Client: My target is a secreted protein from Actinomycetes, possibly just one domain of it, and I have a 66-residue minibinder.

Target: MRLKRVGRLGTAAAVVASALGASIILNPSTASAESAWECYGKAVKRCATVWWDEAADTYRARAKITDVAGGANYSVKVTDVKLQNFNGTKWVTVRTKKDNDGWHATQDLAGTNTVDPCKYKNASFGVVAKFSWKKGSKVSNKTWRPDTGWAMMCD

Starting binder: MKRKVHVKFKPGEEPEVEVYDADTQKEVRIVKVKTKGNVSTLTLEDGQKIEVYNLGEGVEVKYKKN

This is the structural model for those sequences.
Amino acid sequence: MRLKRVGRLGTAAAVVASALGASIILNPSTASAESAWECYGKAVKRCATVWWDEAADTYRARAKITDVAGGANYSVKVTDVKLQNFNGTKWVTVRTKKDNDGWHATQDLAGTNTVDPCKYKNASFGVVAKFSWKKGSKVSNKTWRPDTGWAMMCD
Amino acid sequence: MKRKVHVKFKPGEEPEVEVYDADTQKEVRIVKVKTKGNVSTLTLEDGQKIEVYNLGEGVEVKYKKN
């Protein structure tokens, strides 16, 4: 299994590219790329992650919901997203962002404010997201907590 | 050497790990991964080892003392 992401190779990749010959990865923020998201759902794709801002070295929770038919079937929104810290025994919510911009035709994206992970005794984080989507008068809601953990080791 | 480690870990899978030198911010290459039970041990290019623990509901990362 490849355990390393293409994170910070972009700006220093000139040396690596000469060794590899053909491939240069110029975007080092792969933690912000599509592979960072945990997603589920077919017609209404629901995604959540703990987002690492590499430049600021911070975490935030982010969630997005998409009508896969490009807005033709559903209006969508992220109604709540929470960043949680695992304190060794349980998850504690440390940041929340609630919906304040309503329904969207195609996609809604929401994110919490950031934390410094290294200010926590255990720098282990998770996300809880609440999604809503509607078609006509029928409204659906789902709260989801991916079983994925995001953690930082701090000196 | 001081390291900065970022981990994404899903139960039943190998961890996705990025390791950086904390002073230079340059990426440090992982040369070996060994997973046993809920622990993945990562050997870095300089021989230093890091352990990633899957706790079921959380993830813990720490240096392995040699």

Where does it sit?

Consultant: Its first strand pairs with the target's stretch from Gly149 to Met153, flanked by aromatic and acidic side chains. Nothing here is assayed: every structure and binding outcome is a prediction. Each binder mutant is compared with the current lead, and only an improvement is carried forward.

Client: Evaluate threonine in place of Lys4 with isoleucine in place of Val59: better, worse or equivalent?

Consultant: Worse, as modelled. Thr4 trades a salt bridge to target Asp57 for a hydrogen bond to target Tyr59, while Ile59 loses contact with target Ala151. Backbone pairing with target Met153 also breaks. Either mutation could be responsible.

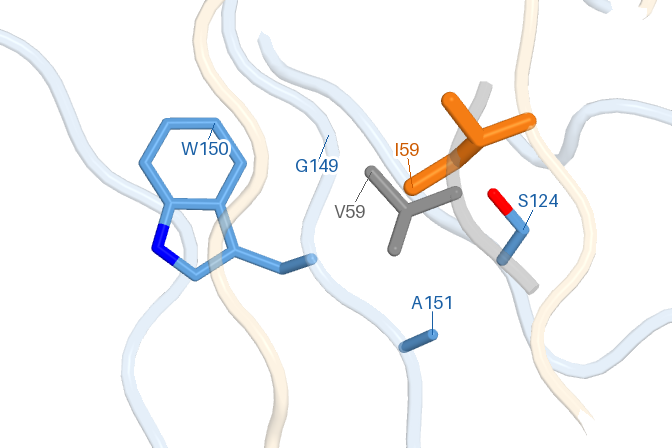
Isoleucine in place of Val59 near target Ser124 and Ala151, with old side chain gray, new orange and target blue. Dashes in these pictures mark polar contacts in a single prediction; a bond that most other predictions lack is treated as absent in the text.

Client: What is the expected effect of leucine in place of Lys2, asparagine in place of Phe9, tryptophan in place of Gln25 and tyrosine in place of Glu57?

Consultant: Expected to diminish binding greatly. No reliable pose emerges. Originally, Lys2 meets target Asp155, Phe9 pairs with target Gly149, and Glu57 lies against target Phe86 and Trp91, so several footholds are at risk.

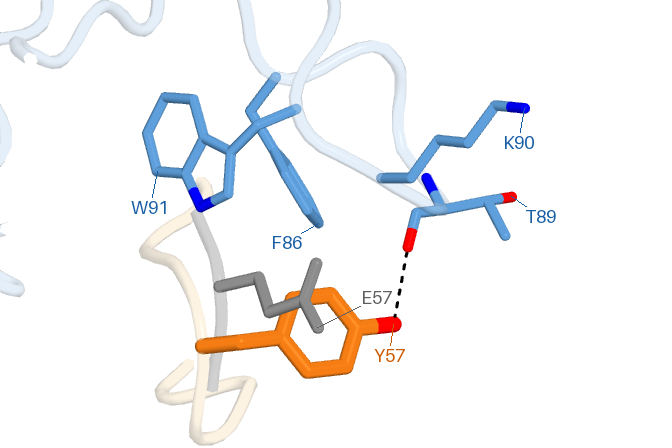
Tyrosine in place of Glu57, near target Phe86 and Trp91.

Client: Better, worse or tie: serine in place of Phe9, glycine in place of Lys10, isoleucine in place of Glu27 and glutamine in place of Val59?

Consultant: Far worse in prediction, with no dependable placement. Serine and glycine may destabilize the strand that pairs with target Gly149, though four mutations obscure the cause.

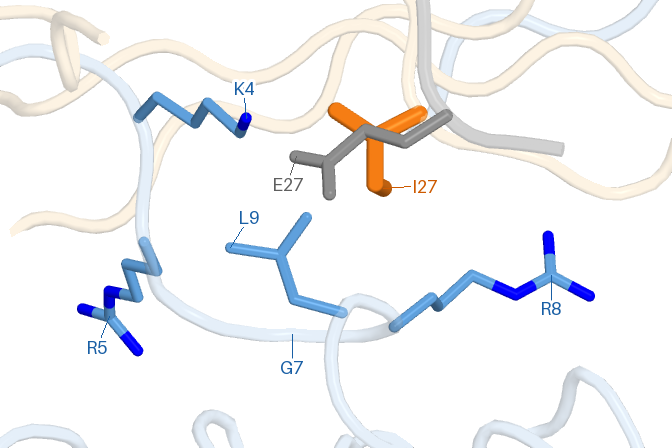
Isoleucine in place of Glu27, overlaid on the earlier pose near target Arg5.

Client: What is the expected outcome of glutamine in place of both Lys10 and Pro15?

Consultant: Probably much diminished binding, and the pose is uncertain. Glutamine cannot keep Lys10's salt bridge to target Glu38. Pro15 has no stable contact, but might shape its loop.

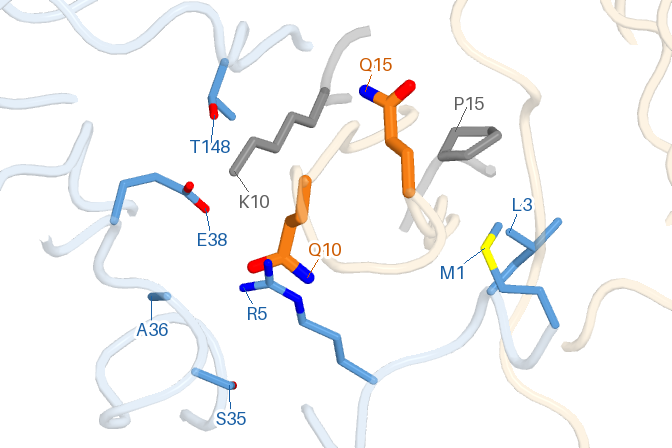
Glutamine in place of Lys10 and Pro15, overlaid on the earlier pose near target Leu3 and Glu38.

Client: Does glycine in place of Gln25 with lysine in place of Glu27 outperform the current lead?

Consultant: No, it is predicted to underperform. Both loop positions have little contact, but the binder shifts and its His6 loses target Tyr59, suggesting an indirect effect.

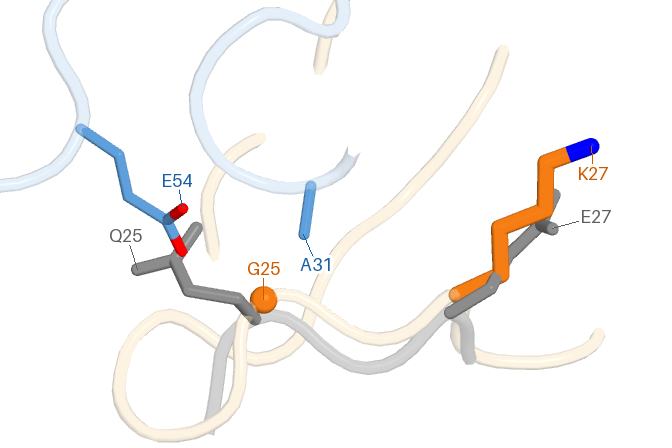
Glycine in place of Gln25 and lysine in place of Glu27 near target Ala31 and Glu54, old binder overlaid.

Client: Would alanine in place of Gly58 with arginine in place of Tyr63 loosen the grip?

Consultant: No, the predicted grip tightens greatly, making this the current lead. Alanine's methyl rests against target Phe86 and Trp91, which glycine only grazes. Arg63 stays against target Met153 and turns a hydrogen bond with target Asp155 into a salt bridge. Both plausibly help.

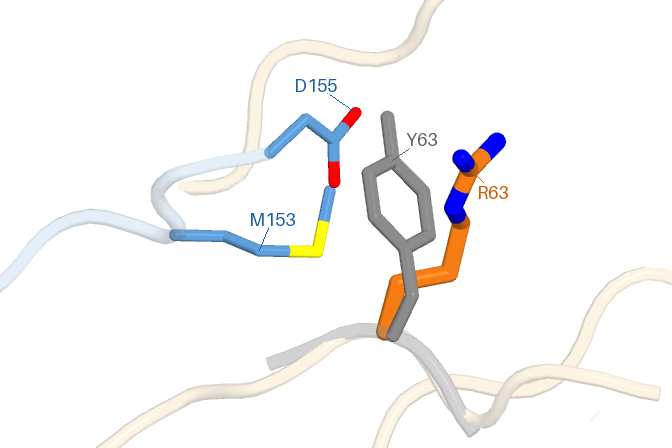
Arginine in place of Tyr63 near target Met153 and Asp155, old binder overlaid.

Client: How do you rate serine in place of His6 with aspartate in place of Glu57?

Consultant: A better predicted binder, and now the current lead. Ser6 keeps the hydrogen bond to target Tyr59 and touches target Trp150 instead of Trp52. Binder Asp57 still meets target Phe86. These contacts don't clearly explain the gain.

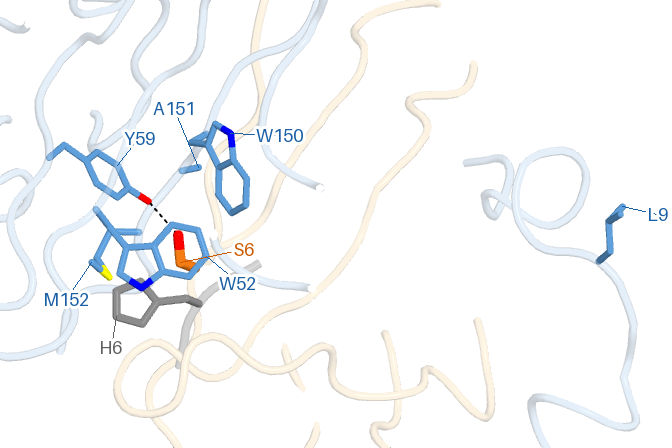
Serine in place of His6, near target Tyr59 and Trp150.

Client: What should I expect from leucine in place of Val5, arginine in place of Ser6, lysine in place of Glu27 and glutamate in place of binder Asp57?

Consultant: Little expected effect. Leu5 preserves pairing with target Met153. Arg6 spreads across target Trp52, Tyr59, Trp150 and Met152 but lacks serine's hydrogen bond, perhaps an even trade.

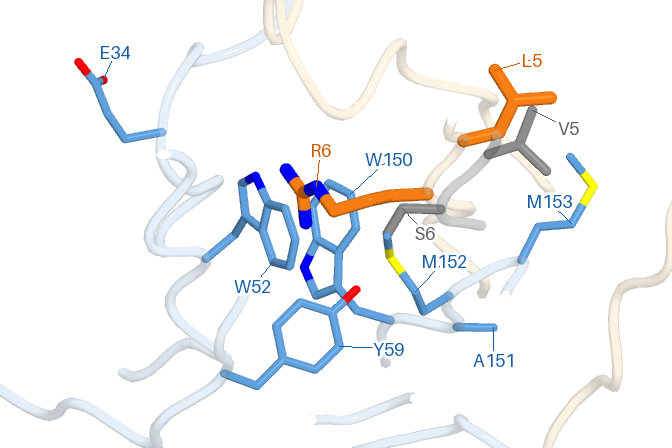
Arginine in place of Ser6 and leucine in place of Val5, near target Tyr59 and Met153.

Client: How would you tag leucine in place of both Lys2 and Val5, arginine in place of Lys10 and alanine in place of Val33?

Consultant: Roughly a computed tie. Arg10 gains a salt bridge to target Glu38 while binder Arg63 loses its own to target Asp155, possibly cancelling out.

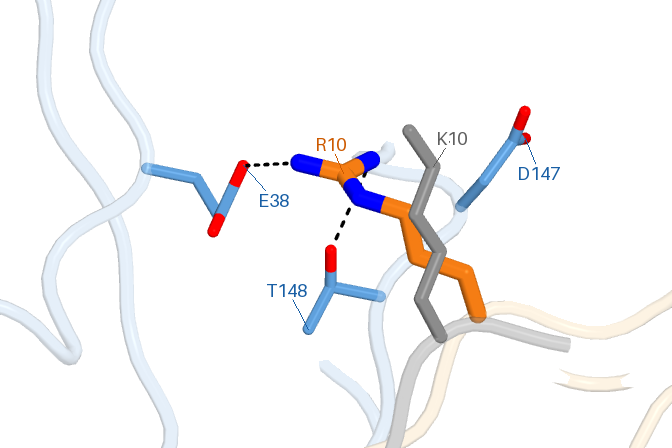
Arginine in place of Lys10, near target Glu38.

Client: What is likely with isoleucine in place of Phe9, threonine in place of Pro11, glutamate in place of Pro15 and tyrosine in place of Glu18?

Consultant: Much weaker predicted binding. Ile9 keeps the backbone bond but loses phenylalanine's packing against target Ser124, Gly149, Trp150 and Ala151. That is a plausible cause, though not isolated.

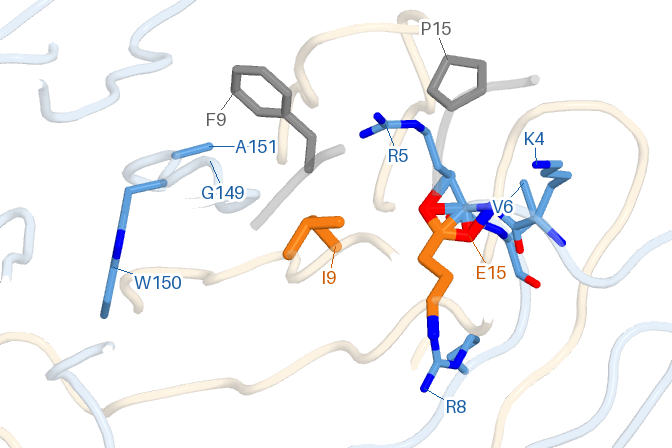
Isoleucine in place of Phe9 and glutamate in place of Pro15, near target Trp150 and Arg5.

Client: Does a mutant with lysine in place of Arg3, histidine in place of Ser6 and isoleucine in place of both Lys10 and Glu16 beat the current lead?

Consultant: Yes, it is predicted to, and all four carry forward. His6 hydrogen-bonds to target Tyr59 while nestling against target Trp52, Ala56, Trp150 and Met152. The other three make little contact. Still, serine also appears in an improved mutant, so histidine cannot take sole credit.

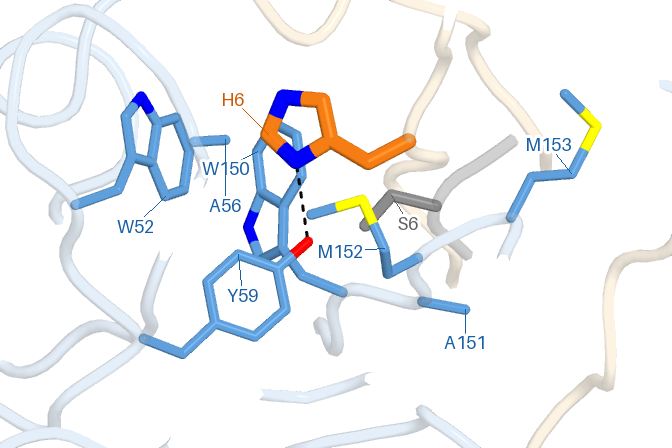
Histidine in place of Ser6, near target Trp52, Tyr59 and Trp150.

Client: Would grip suffer with proline in place of Val5, serine in place of His6, lysine in place of Glu27 and lysine in place of Arg29?

Consultant: Yes, the modelled grip loosens. Ser6 loses target Ala56 and Met152, and Lys27 loses backbone pairing with target Ser29. Proline generally suits strands poorly, although Pro5 still pairs with target Met153.

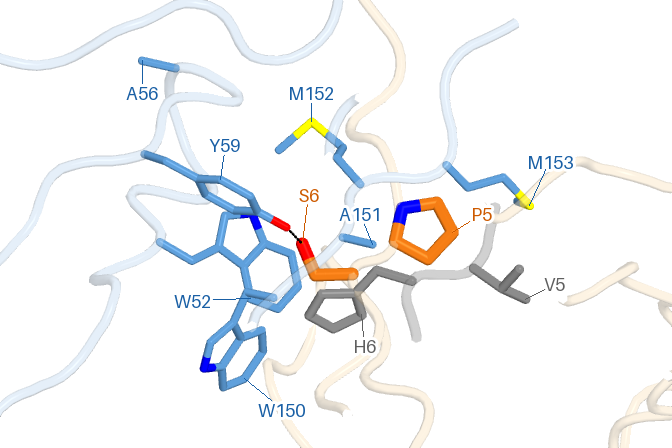
Serine in place of His6 and proline in place of Val5, near target Met152 and Met153.

Client: Evaluate glutamate in place of Ile16 with lysine in place of Glu27.

Consultant: About equivalent in prediction. Glu16 picks up target Leu9 and Ile25, and Lys27 stays against target Pro28 and Ser29. Those neighbours are uncharged, which may explain the tolerated charge reversal.

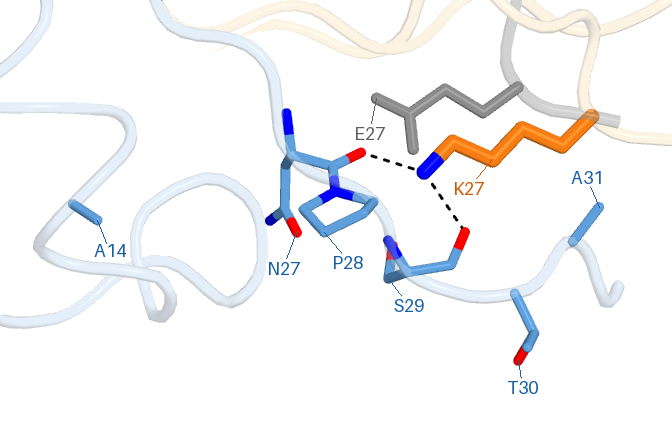
Lysine in place of Glu27, near target Pro28 and Ser29.

Client: What effect is expected from leucine in place of Val5, asparagine in place of His6, lysine in place of Glu14 and serine in place of Gln25?

Consultant: Expected to diminish binding. Asn6 still bonds to target Tyr59 but no longer reaches target Ala56 or Met152. Binder Arg63 also loses its salt bridge. Either loss might matter.

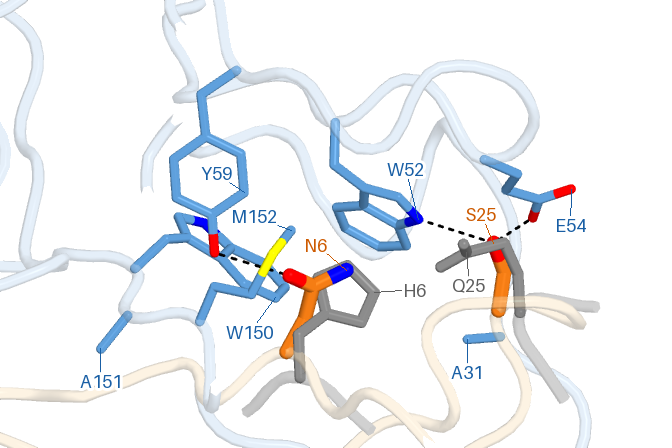
Asparagine in place of His6 and serine in place of Gln25, near target Trp52 and Tyr59.

Client: Better, worse or tie: isoleucine in place of Phe9 with serine in place of Glu14?

Consultant: Far worse, as computed. Ile9 retains target Gly149 but loses target Trp91, Ser124, Trp150 and Ala151. Position 14 hardly engages the target, so the missing ring is the likelier cause.

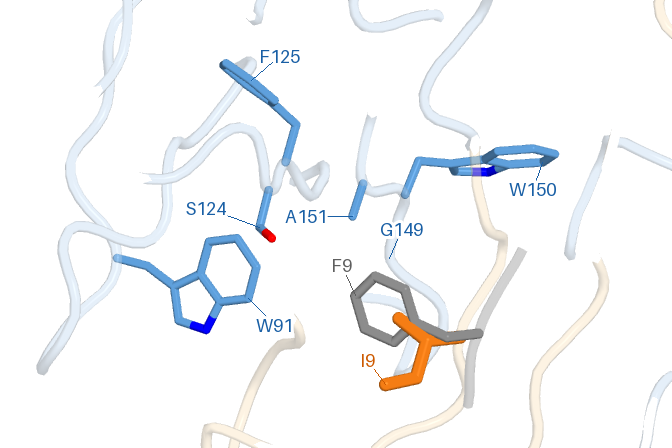
Isoleucine in place of Phe9, near target Trp91 and Trp150.

Client: What is the outlook for tyrosine in place of binder Lys4, tryptophan in place of Lys8, leucine in place of Pro15 and tyrosine in place of Ser40?

Consultant: Sharply diminished predicted binding. The salt bridge to target Asp57 disappears and the binder sits differently, with Leu15 and Tyr40 against target Ile24. The added bulk may not fit the previous arrangement.

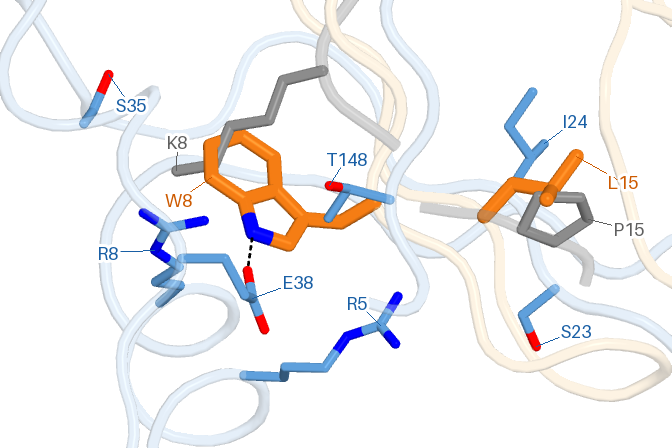
Tryptophan in place of Lys8 and leucine in place of Pro15 near target Glu38 and Ile24, old binder overlaid.

Client: Does lysine in place of His6, with asparagine in place of Gln25, lysine in place of Glu27 and glutamate in place of binder Asp57, outperform the current lead?

Consultant: No, it underperforms in the model. Lys6 lacks the hydrogen bond to target Tyr59, and the shorter Asn25 loses bonds to target Ala31 and Trp52. Both losses may contribute.

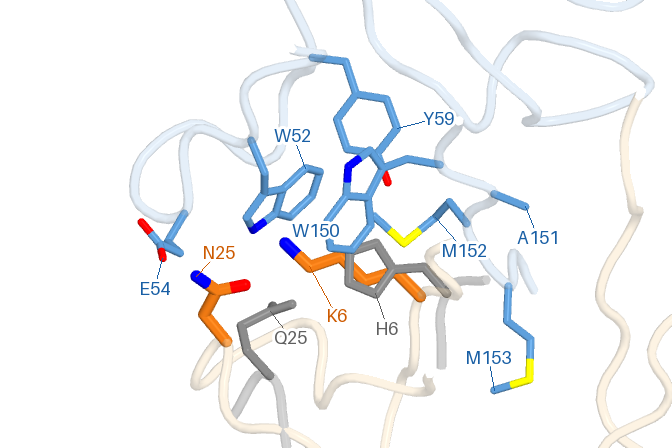
Lysine in place of His6 and asparagine in place of Gln25, near target Trp52 and Tyr59.

Client: Would isoleucine in place of Arg29 with serine in place of Val59 cost grip?

Consultant: Yes, the predicted grip loosens greatly. Ile29 gains contact with target Arg8 and Ser59 keeps its backbone bond to target Ser124, but binder Phe9 loses much of its packing. Valine may help position that ring.

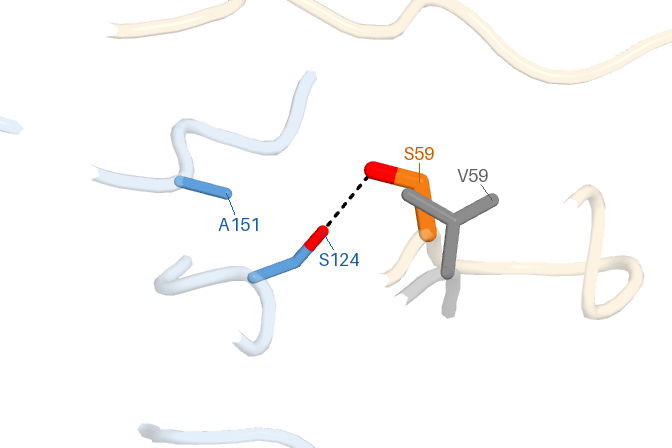
Serine in place of Val59, near target Ser124 and Ala151.

Client: Which design ranks highest overall?

Consultant: The one carrying Lys3, Ile10, Ile16, Asp57, Ala58 and Arg63. It is predicted to bind far better than the start, with a confidently modelled interface.

Sequence: MKKKVHVKFIPGEEPIVEVYDADTQKEVRIVKVKTKGNVSTLTLEDGQKIEVYNLGDAVEVKRKKN

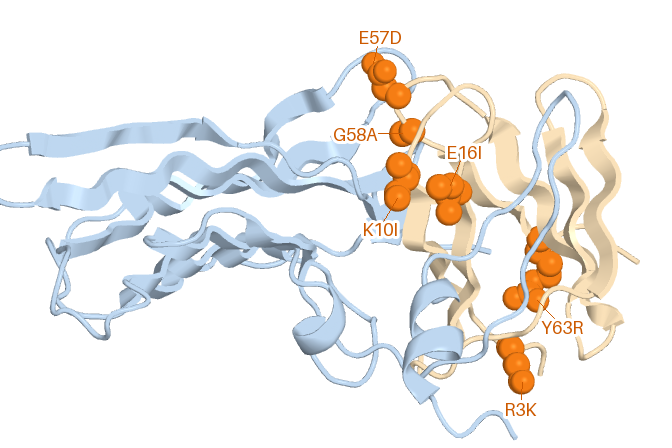
The final complex, target pale blue and binder pale orange, with side chains differing from the start as orange spheres.

Client: What does this target want from a binder?

Consultant: The predictions favor a strand whose Val5, Val7 and Phe9 pair with target Met153, Ala151 and Gly149. They favor an aromatic ring at binder position 9, and a residue at 6, such as histidine, that both packs and hydrogen-bonds to target Tyr59.

Around that strand, they favor positive charges at binder positions 4 and 63 facing target Asp57 and Asp155, alanine at 58 against target Phe86 and Trp91, valine at 59, and glutamine at 25 beside target Trp52. They argue against replacing binder Phe9, Pro15, Gln25 or Val59: every mutant doing so ranks lower, though always with other mutations alongside.